A methionine on one strand of a sheet, among tyrosines and a phenylalanine, marks the binding site on this DUF4936 family protein from Burkholderiales. Facing it is a minibinder of 65 residues. All the structures and binding effects described here are predicted by computation, and none is measured.

Target sequence: MDCYIYYKTAAVHEAQVIAAVALLQNKLFTTLGLKMRLQRRPEITDDCLTWMEVYRDIPADFHGQLAPLLHANPLQALLQGERHAEYFEDAQLCV

Starting binder: EKQLLFYILLFMEAGWVEVDPNGAGQSAAERAAIARRYEAAKARLEGMSEEEMARLLAQKYRRLR

Predicted structure:
């Protein structure tokens, strides 16, 4: 099971977002052994950047394990609105 | 909902700019190539119904390996 998390931040905070996400990324790896990849939407909309956090092969209680790490992370103060989480299963079918 | 499917498909169809806090930056040429793919994918997806996008997402996710 994979999770895709997306949200917006003010574009002027790009460097702060990267620094905050790097801290979260490190905590996730050292605490849970989870890798996260950060990607940024290639356009700015309403002076905001849109970000995508990509998580592969997540644990069953991923949301509950992520929440305290996120709460302690400086990213929370940078968010413009909500973090949206979407979950996907790997397909069994091949082309 | 349609907006949700649109954002996810836009990400999967075009890819976004990879951010590596420990890594190399992307060149201006690489960012321009991503922007062109992004605009093409955006235009295509804007013409789709919610059902079409849901089907594409299911196929796209299974094909991304």
């Amino acid at each position: 099971m994979d999770c895709y998390i997306y949200y917006k931040t003010a574009a002027v905070h790009e460097a702060q977002v990267i620094a905050a996400v790097a801290l979260l990324q490190n905590k996730l790896f050292t605490t849970l052994g989870l890798k996260m990849r950060l990607q940024r939407r290639p356009e700015i909309t309403d002076d905001c950047l849109t970000w995508m956090e990509v998580y592969r092969d997540i644990p069953a209680d991923f949301h509950g394990q992520l929440a305290p790490l996120l709460h302690a992370n400086p990213l929370q103060a940078l968010l413009q609105g909500e973090r949206h989480a979407e979950y996907f299963e790997d397909a069994q079918l091949c082309v | 909902e349609k907006q949700l499917l649109f954002y996810i498909l836009l990400f999967m169809e075009a890819g976004w700019v990879e951010v590596d806090p420990n890594g190399a930056g992307q060149s201006a040429a690489e960012r321009a190539a991503i922007a062109r793919r992004y605009e093409a994918a955006k235009a295509r997806l804007e013409g789709m119904s919610e059902e079409e996008m849901a089907r594409l997402l299911a196929q796209k996710y299974r094909r991304l390996r």

That methionine, the target's Met52, is covered by the binder's first helix and by Trp16 in the loop after it. The loop runs along target residues Arg37 to Pro42, the second helix lies beside target Glu43, and the third reaches target Phe88. Each trial ranks a variant against the template, the best design so far. Mutations are always in the binder, and they carry forward only when the variant becomes the template.

Q: What is the predicted effect on binding of tryptophan in place of Val17?

A: Negative. This loop valine rests against target Arg40 and Pro42, and its backbone hydrogen bonds to that of Arg40. The variant cannot be placed reliably on the target, so its contacts offer no explanation.

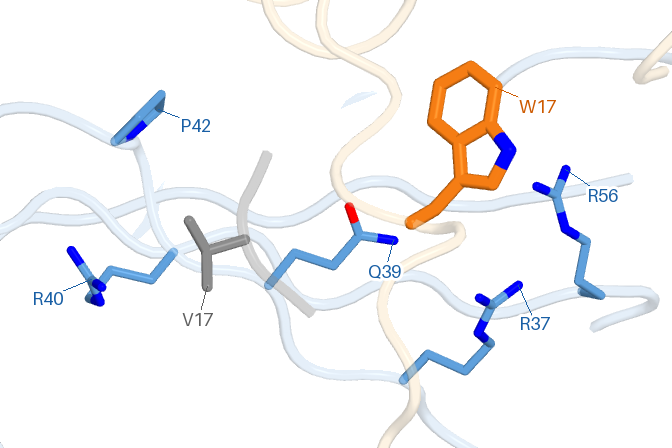
Tryptophan (orange) in place of Val17 (gray), with the variant laid onto the earlier design's pose and target residues including Arg40 and Pro42 in blue. Throughout, dashed lines are the polar contacts of just the one model drawn; the description keeps to bonds found in a majority of the models.

Q: Is tyrosine in place of Phe11 predicted to disrupt association with the target?

A: No, association is about the same. From the first helix, Phe11 nestles among target Tyr4, Gln39, Met52 and Val54. Tyrosine gains a hydrogen bond to Gln39 but loses Met52, and binder Arg62 leaves target Ala91. The gains and losses may cancel.

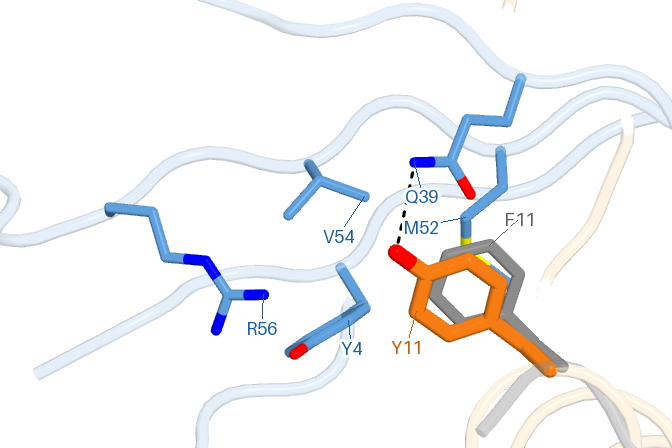
Tyrosine in place of Phe11, with target Tyr4, Gln39, Met52 and Val54.

Q: With arginine in place of Leu4, would you expect a stronger or weaker binder?

A: Stronger. Leu4, early in the first helix, touches target Tyr6 and Glu86. Arginine stays against Tyr6 and adds a backbone hydrogen bond with it, although binder Arg62 loses target Ala91. A positive charge probably also suits a spot near that glutamate. This variant becomes the template.

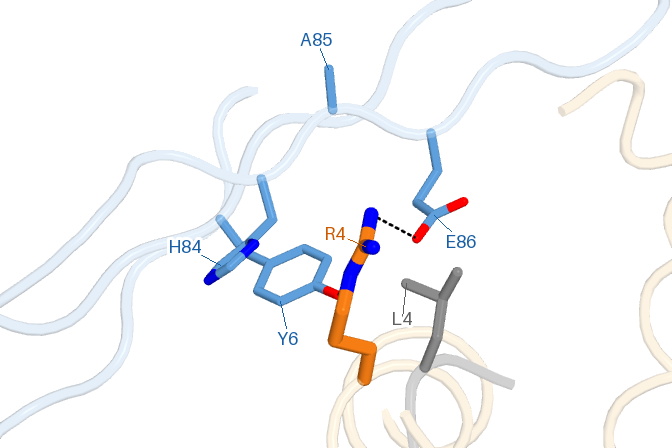
Arginine in place of Leu4, with target Tyr6, His84, Ala85 and Glu86.

Q: Do tyrosine in place of Glu18 and valine in place of Tyr61 leave the target more firmly bound in the model?

A: No, far less firmly. In the template's loop, Glu18 forms a salt bridge with target Arg37 and a hydrogen bond with target Gln39, while Tyr61 in the third helix leans on target Phe88. The variant has no dependable pose, and either mutation could be responsible.

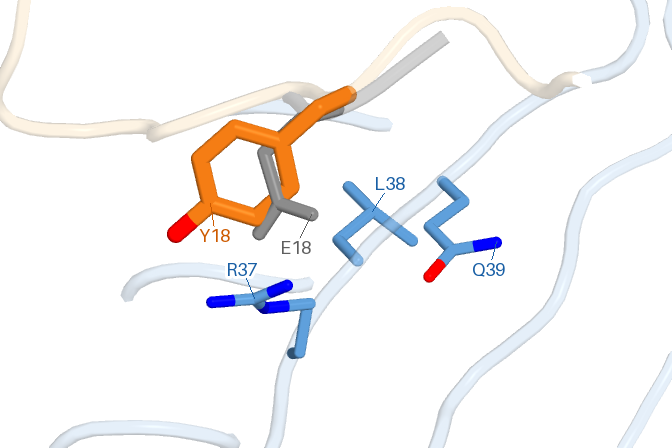
Tyrosine in place of Glu18, with target Arg37, Leu38 and Gln39.

Q: Is leucine in place of Lys42 computed to be favourable or unfavourable for binding?

A: Strongly unfavourable. Lys42, in the second helix, pairs with target Glu43 despite lying near the positive target Arg41. The variant's placement is uncertain, but leucine cannot form that salt bridge, which seems to outweigh any relief from repulsion.

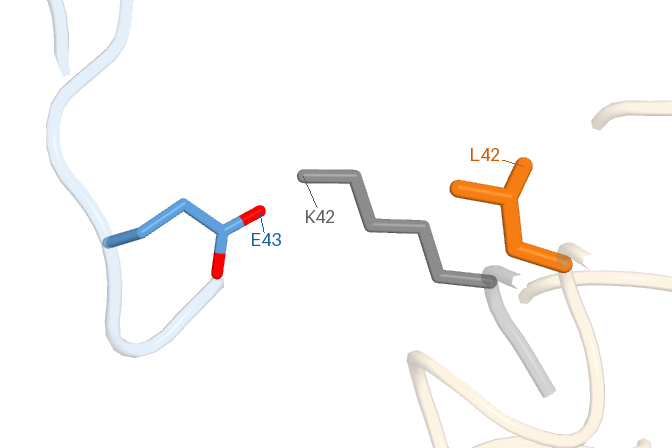
Leucine in place of Lys42, with target Glu43.

Q: What is the predicted effect on binding of glutamate in place of Phe6 together with tyrosine in place of Leu64?

A: Very negative. Phe6, in the first helix, only grazes target Arg41, and Leu64, in the tail, has no lasting target contact in this template. With no trustworthy pose for the variant, the contacts leave the drop unexplained.

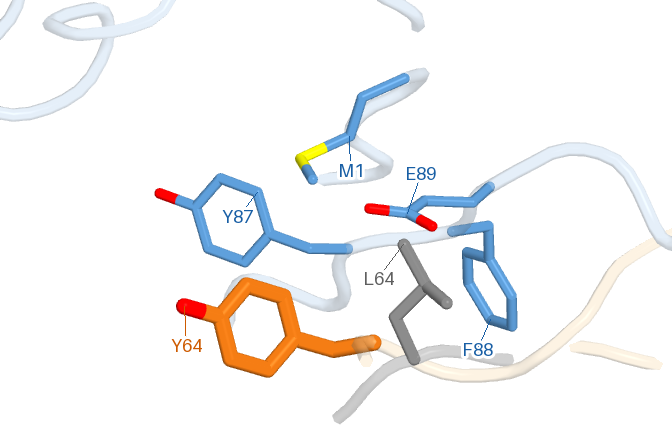
Tyrosine in place of Leu64, with target Met1, Tyr87, Phe88 and Glu89.

Q: Does histidine in place of Phe11 disrupt the modelled association?

A: Yes, association is disrupted. No clear binding arrangement emerges. Histidine is smaller and more polar than phenylalanine, so it may be a poorer match for the largely nonpolar patch of target Tyr4, Met52 and Val54.

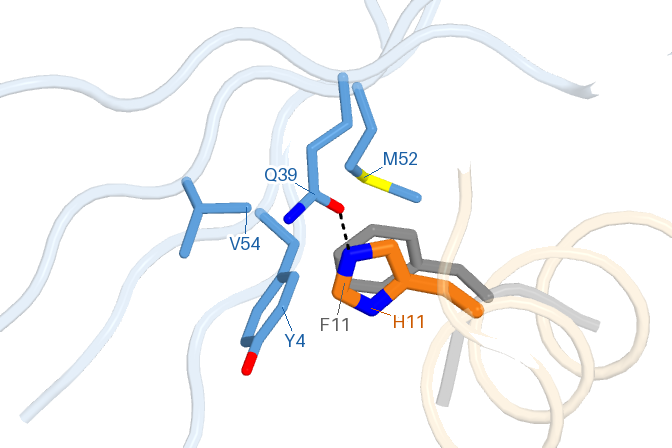
Histidine in place of Phe11, with target Tyr4, Gln39, Met52 and Val54.

Q: Would tryptophan in place of Glu18 give a stronger or weaker predicted binder?

A: Weaker. Where this variant sits is unresolved, but a neutral, bulky ring cannot replace the glutamate's salt bridge to target Arg37. That loss is a plausible cause, and it also fits the earlier variant with tyrosine here.

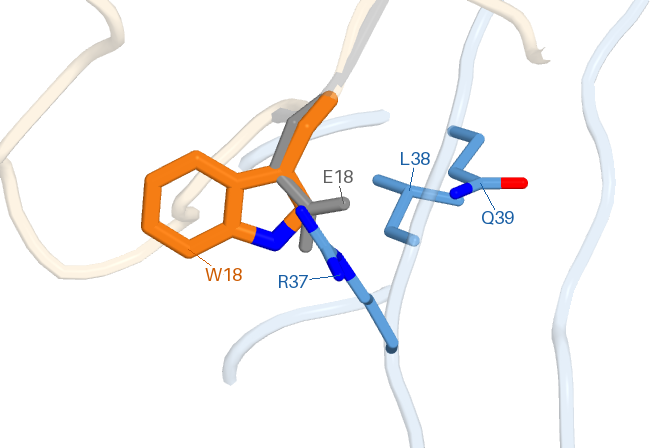
Tryptophan in place of Glu18, with target Arg37, Leu38 and Gln39.

Q: With isoleucine in place of Tyr7 and tryptophan in place of Val17, is the target expected to be held more firmly than by the template?

A: Yes, far more firmly. Tyr7, in the first helix, touches target Tyr6, Lys8 and Arg41 and hydrogen bonds to Lys8, whereas isoleucine keeps only Tyr6. Trp17 preserves the backbone bond to target Arg40 and lies against both Arg40 and Pro42, where this template's valine covers just Pro42.

Tryptophan alone ranks worse on the starting design, so its effect may depend on Ile7, Arg4 or both. Neither new mutation can take sole credit, and both enter the template.

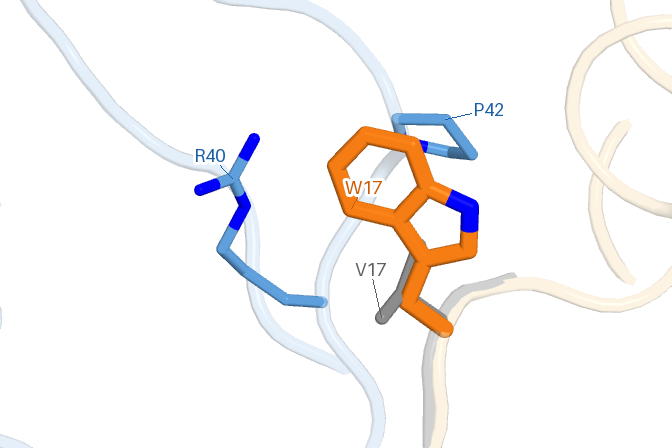
Tryptophan in place of Val17, with target Arg40 and Pro42.

Q: Is glutamine in place of the binder's Glu39 favourable or unfavourable for predicted binding?

A: Favourable. This glutamate in the second helix sits close to another negative charge, target Glu43. Glutamine is similar in size but neutral, and merely brushes Glu43, so relief of repulsion is the likely reason. Binder Ile8 also gains contact with target Glu86. The mutation joins the template.

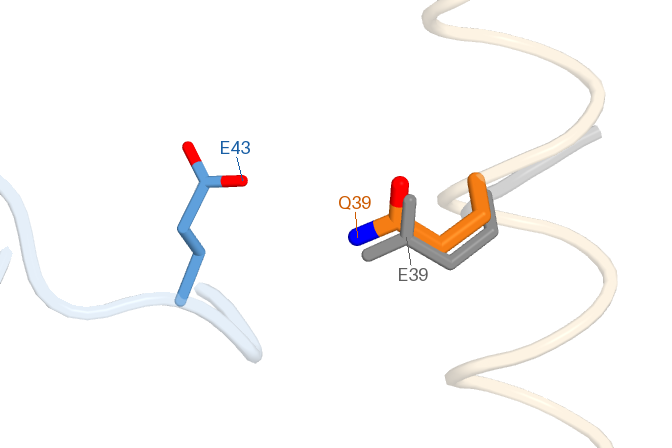
Glutamine in place of Glu39, with target Glu43.

Q: What is the computed effect on binding of glycine in place of the binder's Arg37?

A: Neutral. Neither residue makes a persistent contact with the target from this position in the second helix, which probably explains the indifference. The template keeps its arginine.

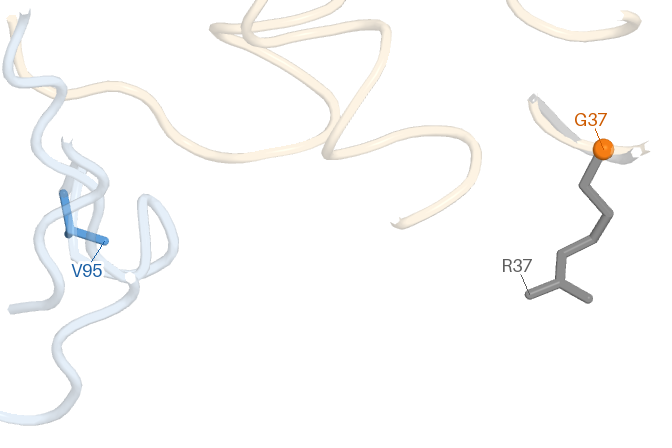
Glycine in place of binder Arg37, with target Val95.

Q: Are histidine in place of Phe11 and tyrosine in place of Trp17 predicted to disrupt association?

A: Yes, they disrupt it. His11 hydrogen bonds to target Gln39 but loses target Val54, while Tyr17 retains the tryptophan's contacts. Binder Ile8 shifts from target Tyr4 and Met52 to Tyr6, binder Trp16 loses a backbone bond to target Gln39, and binder Arg31 approaches the like charge of target Arg40. Histidine's earlier result makes it a suspect, though tyrosine may contribute.

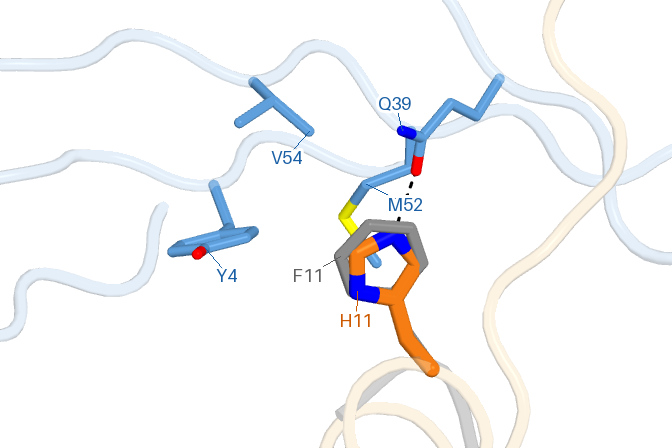
Histidine in place of Phe11, with target Tyr4, Gln39, Met52 and Val54.

Q: With tryptophan in place of Val19, would you call the modelled binder stronger or weaker?

A: Much weaker. This loop valine fits against target Ile18, Leu38, Gln39 and Trp51, and pairs its backbone with Leu38. Tryptophan keeps only Ile18, and binder Ile8 again trades target Tyr4 and Met52 for Tyr6. The ring appears too large to let the loop lie along the strand.

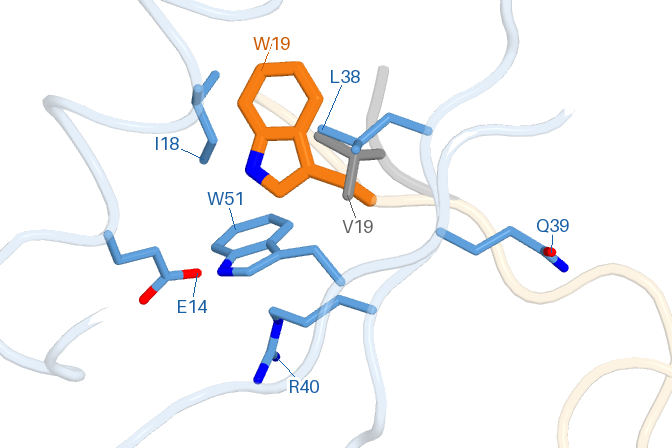
Tryptophan in place of Val19, with target Ile18, Leu38, Gln39 and Trp51.

Q: Do phenylalanine in place of Ile7 and aspartate in place of Lys42 leave the target more firmly bound in the prediction?

A: No, much less firmly. Phe7 adds contact with target Arg41, but Asp42 turns the salt bridge with target Glu43 into a meeting of negative charges. Binder Arg4 and Ile8 also lose target Tyr6 and Met52, respectively. Charge reversal is a plausible cause, although this trial does not isolate it.

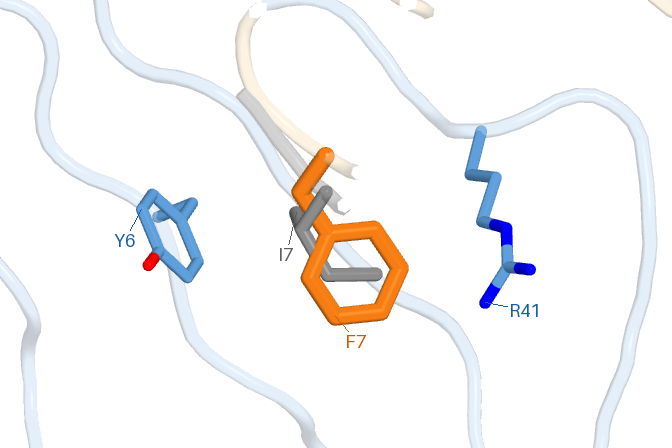
Phenylalanine in place of Ile7, with target Tyr6 and Arg41.

Q: Are aspartate in place of Phe11 and alanine in place of Leu64 expected to be favourable or unfavourable for binding?

A: Highly unfavourable. Asp11 scarcely reaches target Gln39 and Met52, and binder Arg4, Ile8 and Met12 all lose packing, though Glu18 gains some. In this template Leu64 lies against target Met1, Tyr87, Phe88 and Glu89. Alanine keeps its backbone bond to Tyr87 but gives up Phe88 and Glu89. Both mutations remove nonpolar surface and may share the cost.

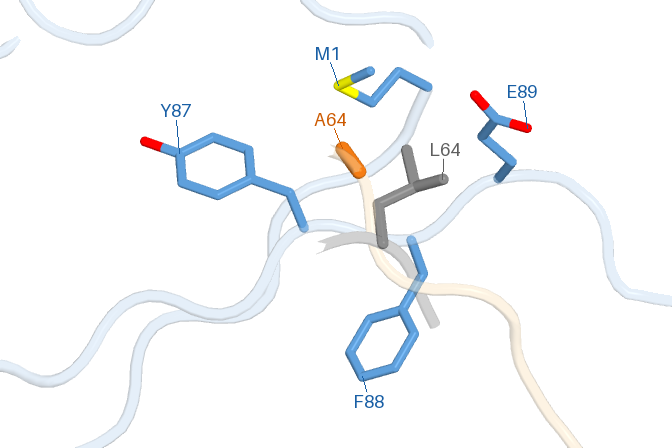
Alanine in place of Leu64, with target Met1, Tyr87, Phe88 and Glu89.

Q: What is the modelled effect on binding of isoleucine in place of both Tyr61 and Leu64?

A: Negative. Ile61 still meets target Phe88, but Ile64 touches target Gln92 instead of the leucine's partners, losing the backbone bond to target Tyr87. Binder Arg4 and Ile8 change partners too. The displaced tail may explain the result, and either mutation could move it.

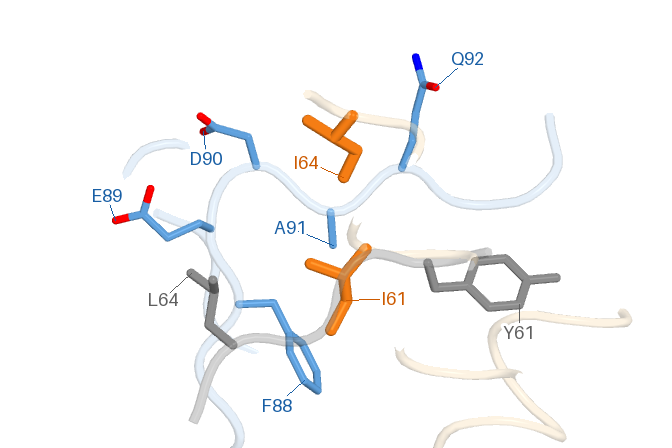
Isoleucine in place of Tyr61 and Leu64, with the old binder laid onto the new pose beside target Phe88 to Gln92.

Q: Does histidine in place of Tyr38 disrupt the predicted association?

A: No, association is essentially unaffected. From the second helix, both rings lie against target Arg41, Pro42 and Glu43 and hydrogen bond to Arg41. Histidine loses the bond to Glu43, but binder Gln39 supplies one, perhaps compensating even as binder Lys42 nears target Arg41. Tyrosine stays.

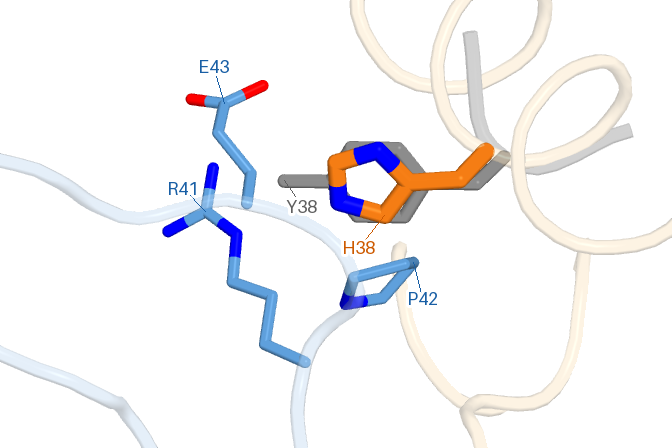
Histidine in place of Tyr38, with target Arg41, Pro42 and Glu43.

Q: Would you expect a stronger or weaker binder with phenylalanine in place of Ile7 and leucine in place of Met12?

A: Far weaker. Phe7 reaches beyond target Tyr6 to Lys8 and Arg41. Met12, also in the first helix, spans target Tyr4 and Phe88, whereas leucine only skims Tyr4. Binder Ile8 loses target Met52, and binder Lys42 nears the positive target Arg41. Either the larger ring or the shorter, branched leucine might unsettle the helix.

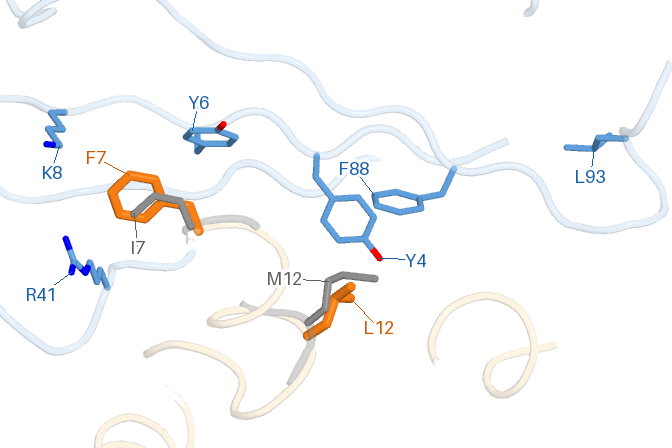
Phenylalanine in place of Ile7 and leucine in place of Met12, with target Tyr4, Tyr6, Lys8, Arg41 and Phe88.

Q: Is methionine in place of Phe11 predicted to be favourable or unfavourable for binding?

A: Very unfavourable. Methionine keeps target Tyr4 and Met52 but misses Gln39 and Val54. Binder Ile8 also loses target Tyr4, and binder Trp16 its backbone bond to target Gln39. Nonpolar character alone seems insufficient here without the breadth of a six-membered ring.

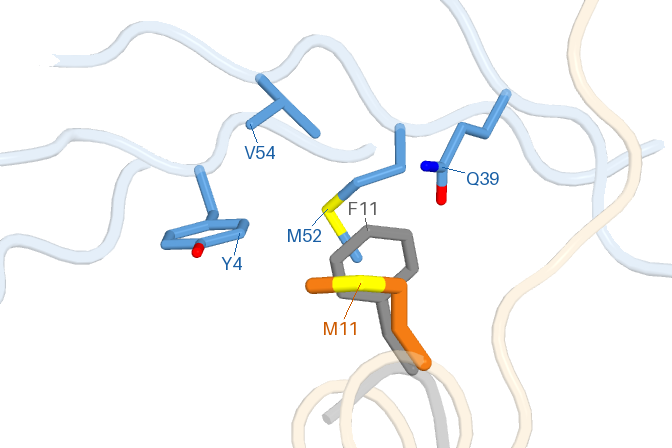
Methionine in place of Phe11, with target Tyr4, Gln39, Met52 and Val54.

Q: Which design ranks best overall?

A: The template carrying arginine in place of Leu4, isoleucine in place of Tyr7, tryptophan in place of Val17 and glutamine in place of Glu39. It is predicted to bind far better than the start, and its interface is modelled with confidence.

Final binder: EKQRLFIILLFMEAGWWEVDPNGAGQSAAERAAIARRYQAAKARLEGMSEEEMARLLAQKYRRLR

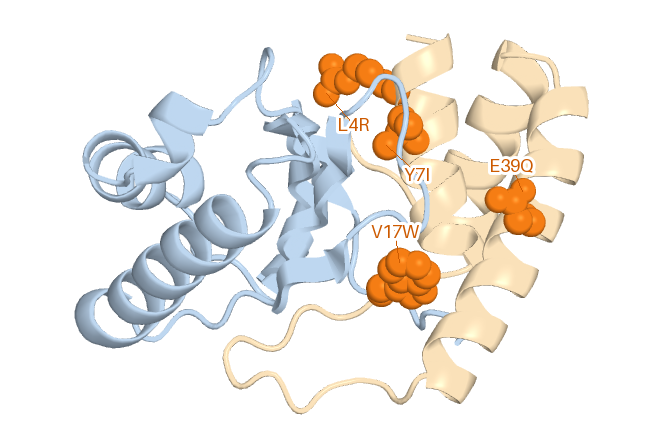
The final complex, with the target pale blue, the binder pale orange and side chains that differ from the start as orange spheres.

Q: What does this target want from a binder?

A: The predictions favour a nonpolar helix face over target Tyr4, Tyr6, Met52 and Phe88, supplied by binder Ile7, Ile8, Phe11 and Met12. Position 11 does best with phenylalanine or tyrosine. At the edge of this face, Arg4 forms a salt bridge with target Glu86 in the final design.

They also favour a loop whose backbone pairs with target Leu38 and Arg40. Binder Trp16, never varied here, makes broad contact, and Trp17 covers target Pro42, though it wins only alongside Arg4 and Ile7. Position 18 suits an acid facing target Arg37, and position 19 a compact nonpolar side chain. Near target Glu43, the preferred binder has tyrosine or histidine at 38, neutral glutamine at 39 and a positive charge at 42. Binder Leu57, Tyr61 and Leu64 gather around target Phe88.

The predictions argue against histidine or methionine at 11, tryptophan at 18 or 19, and removing the positive charge at 42. Aspartate at 11, phenylalanine at 7 and replacements at 61 or 64 also look best avoided, although that evidence comes only from paired mutations.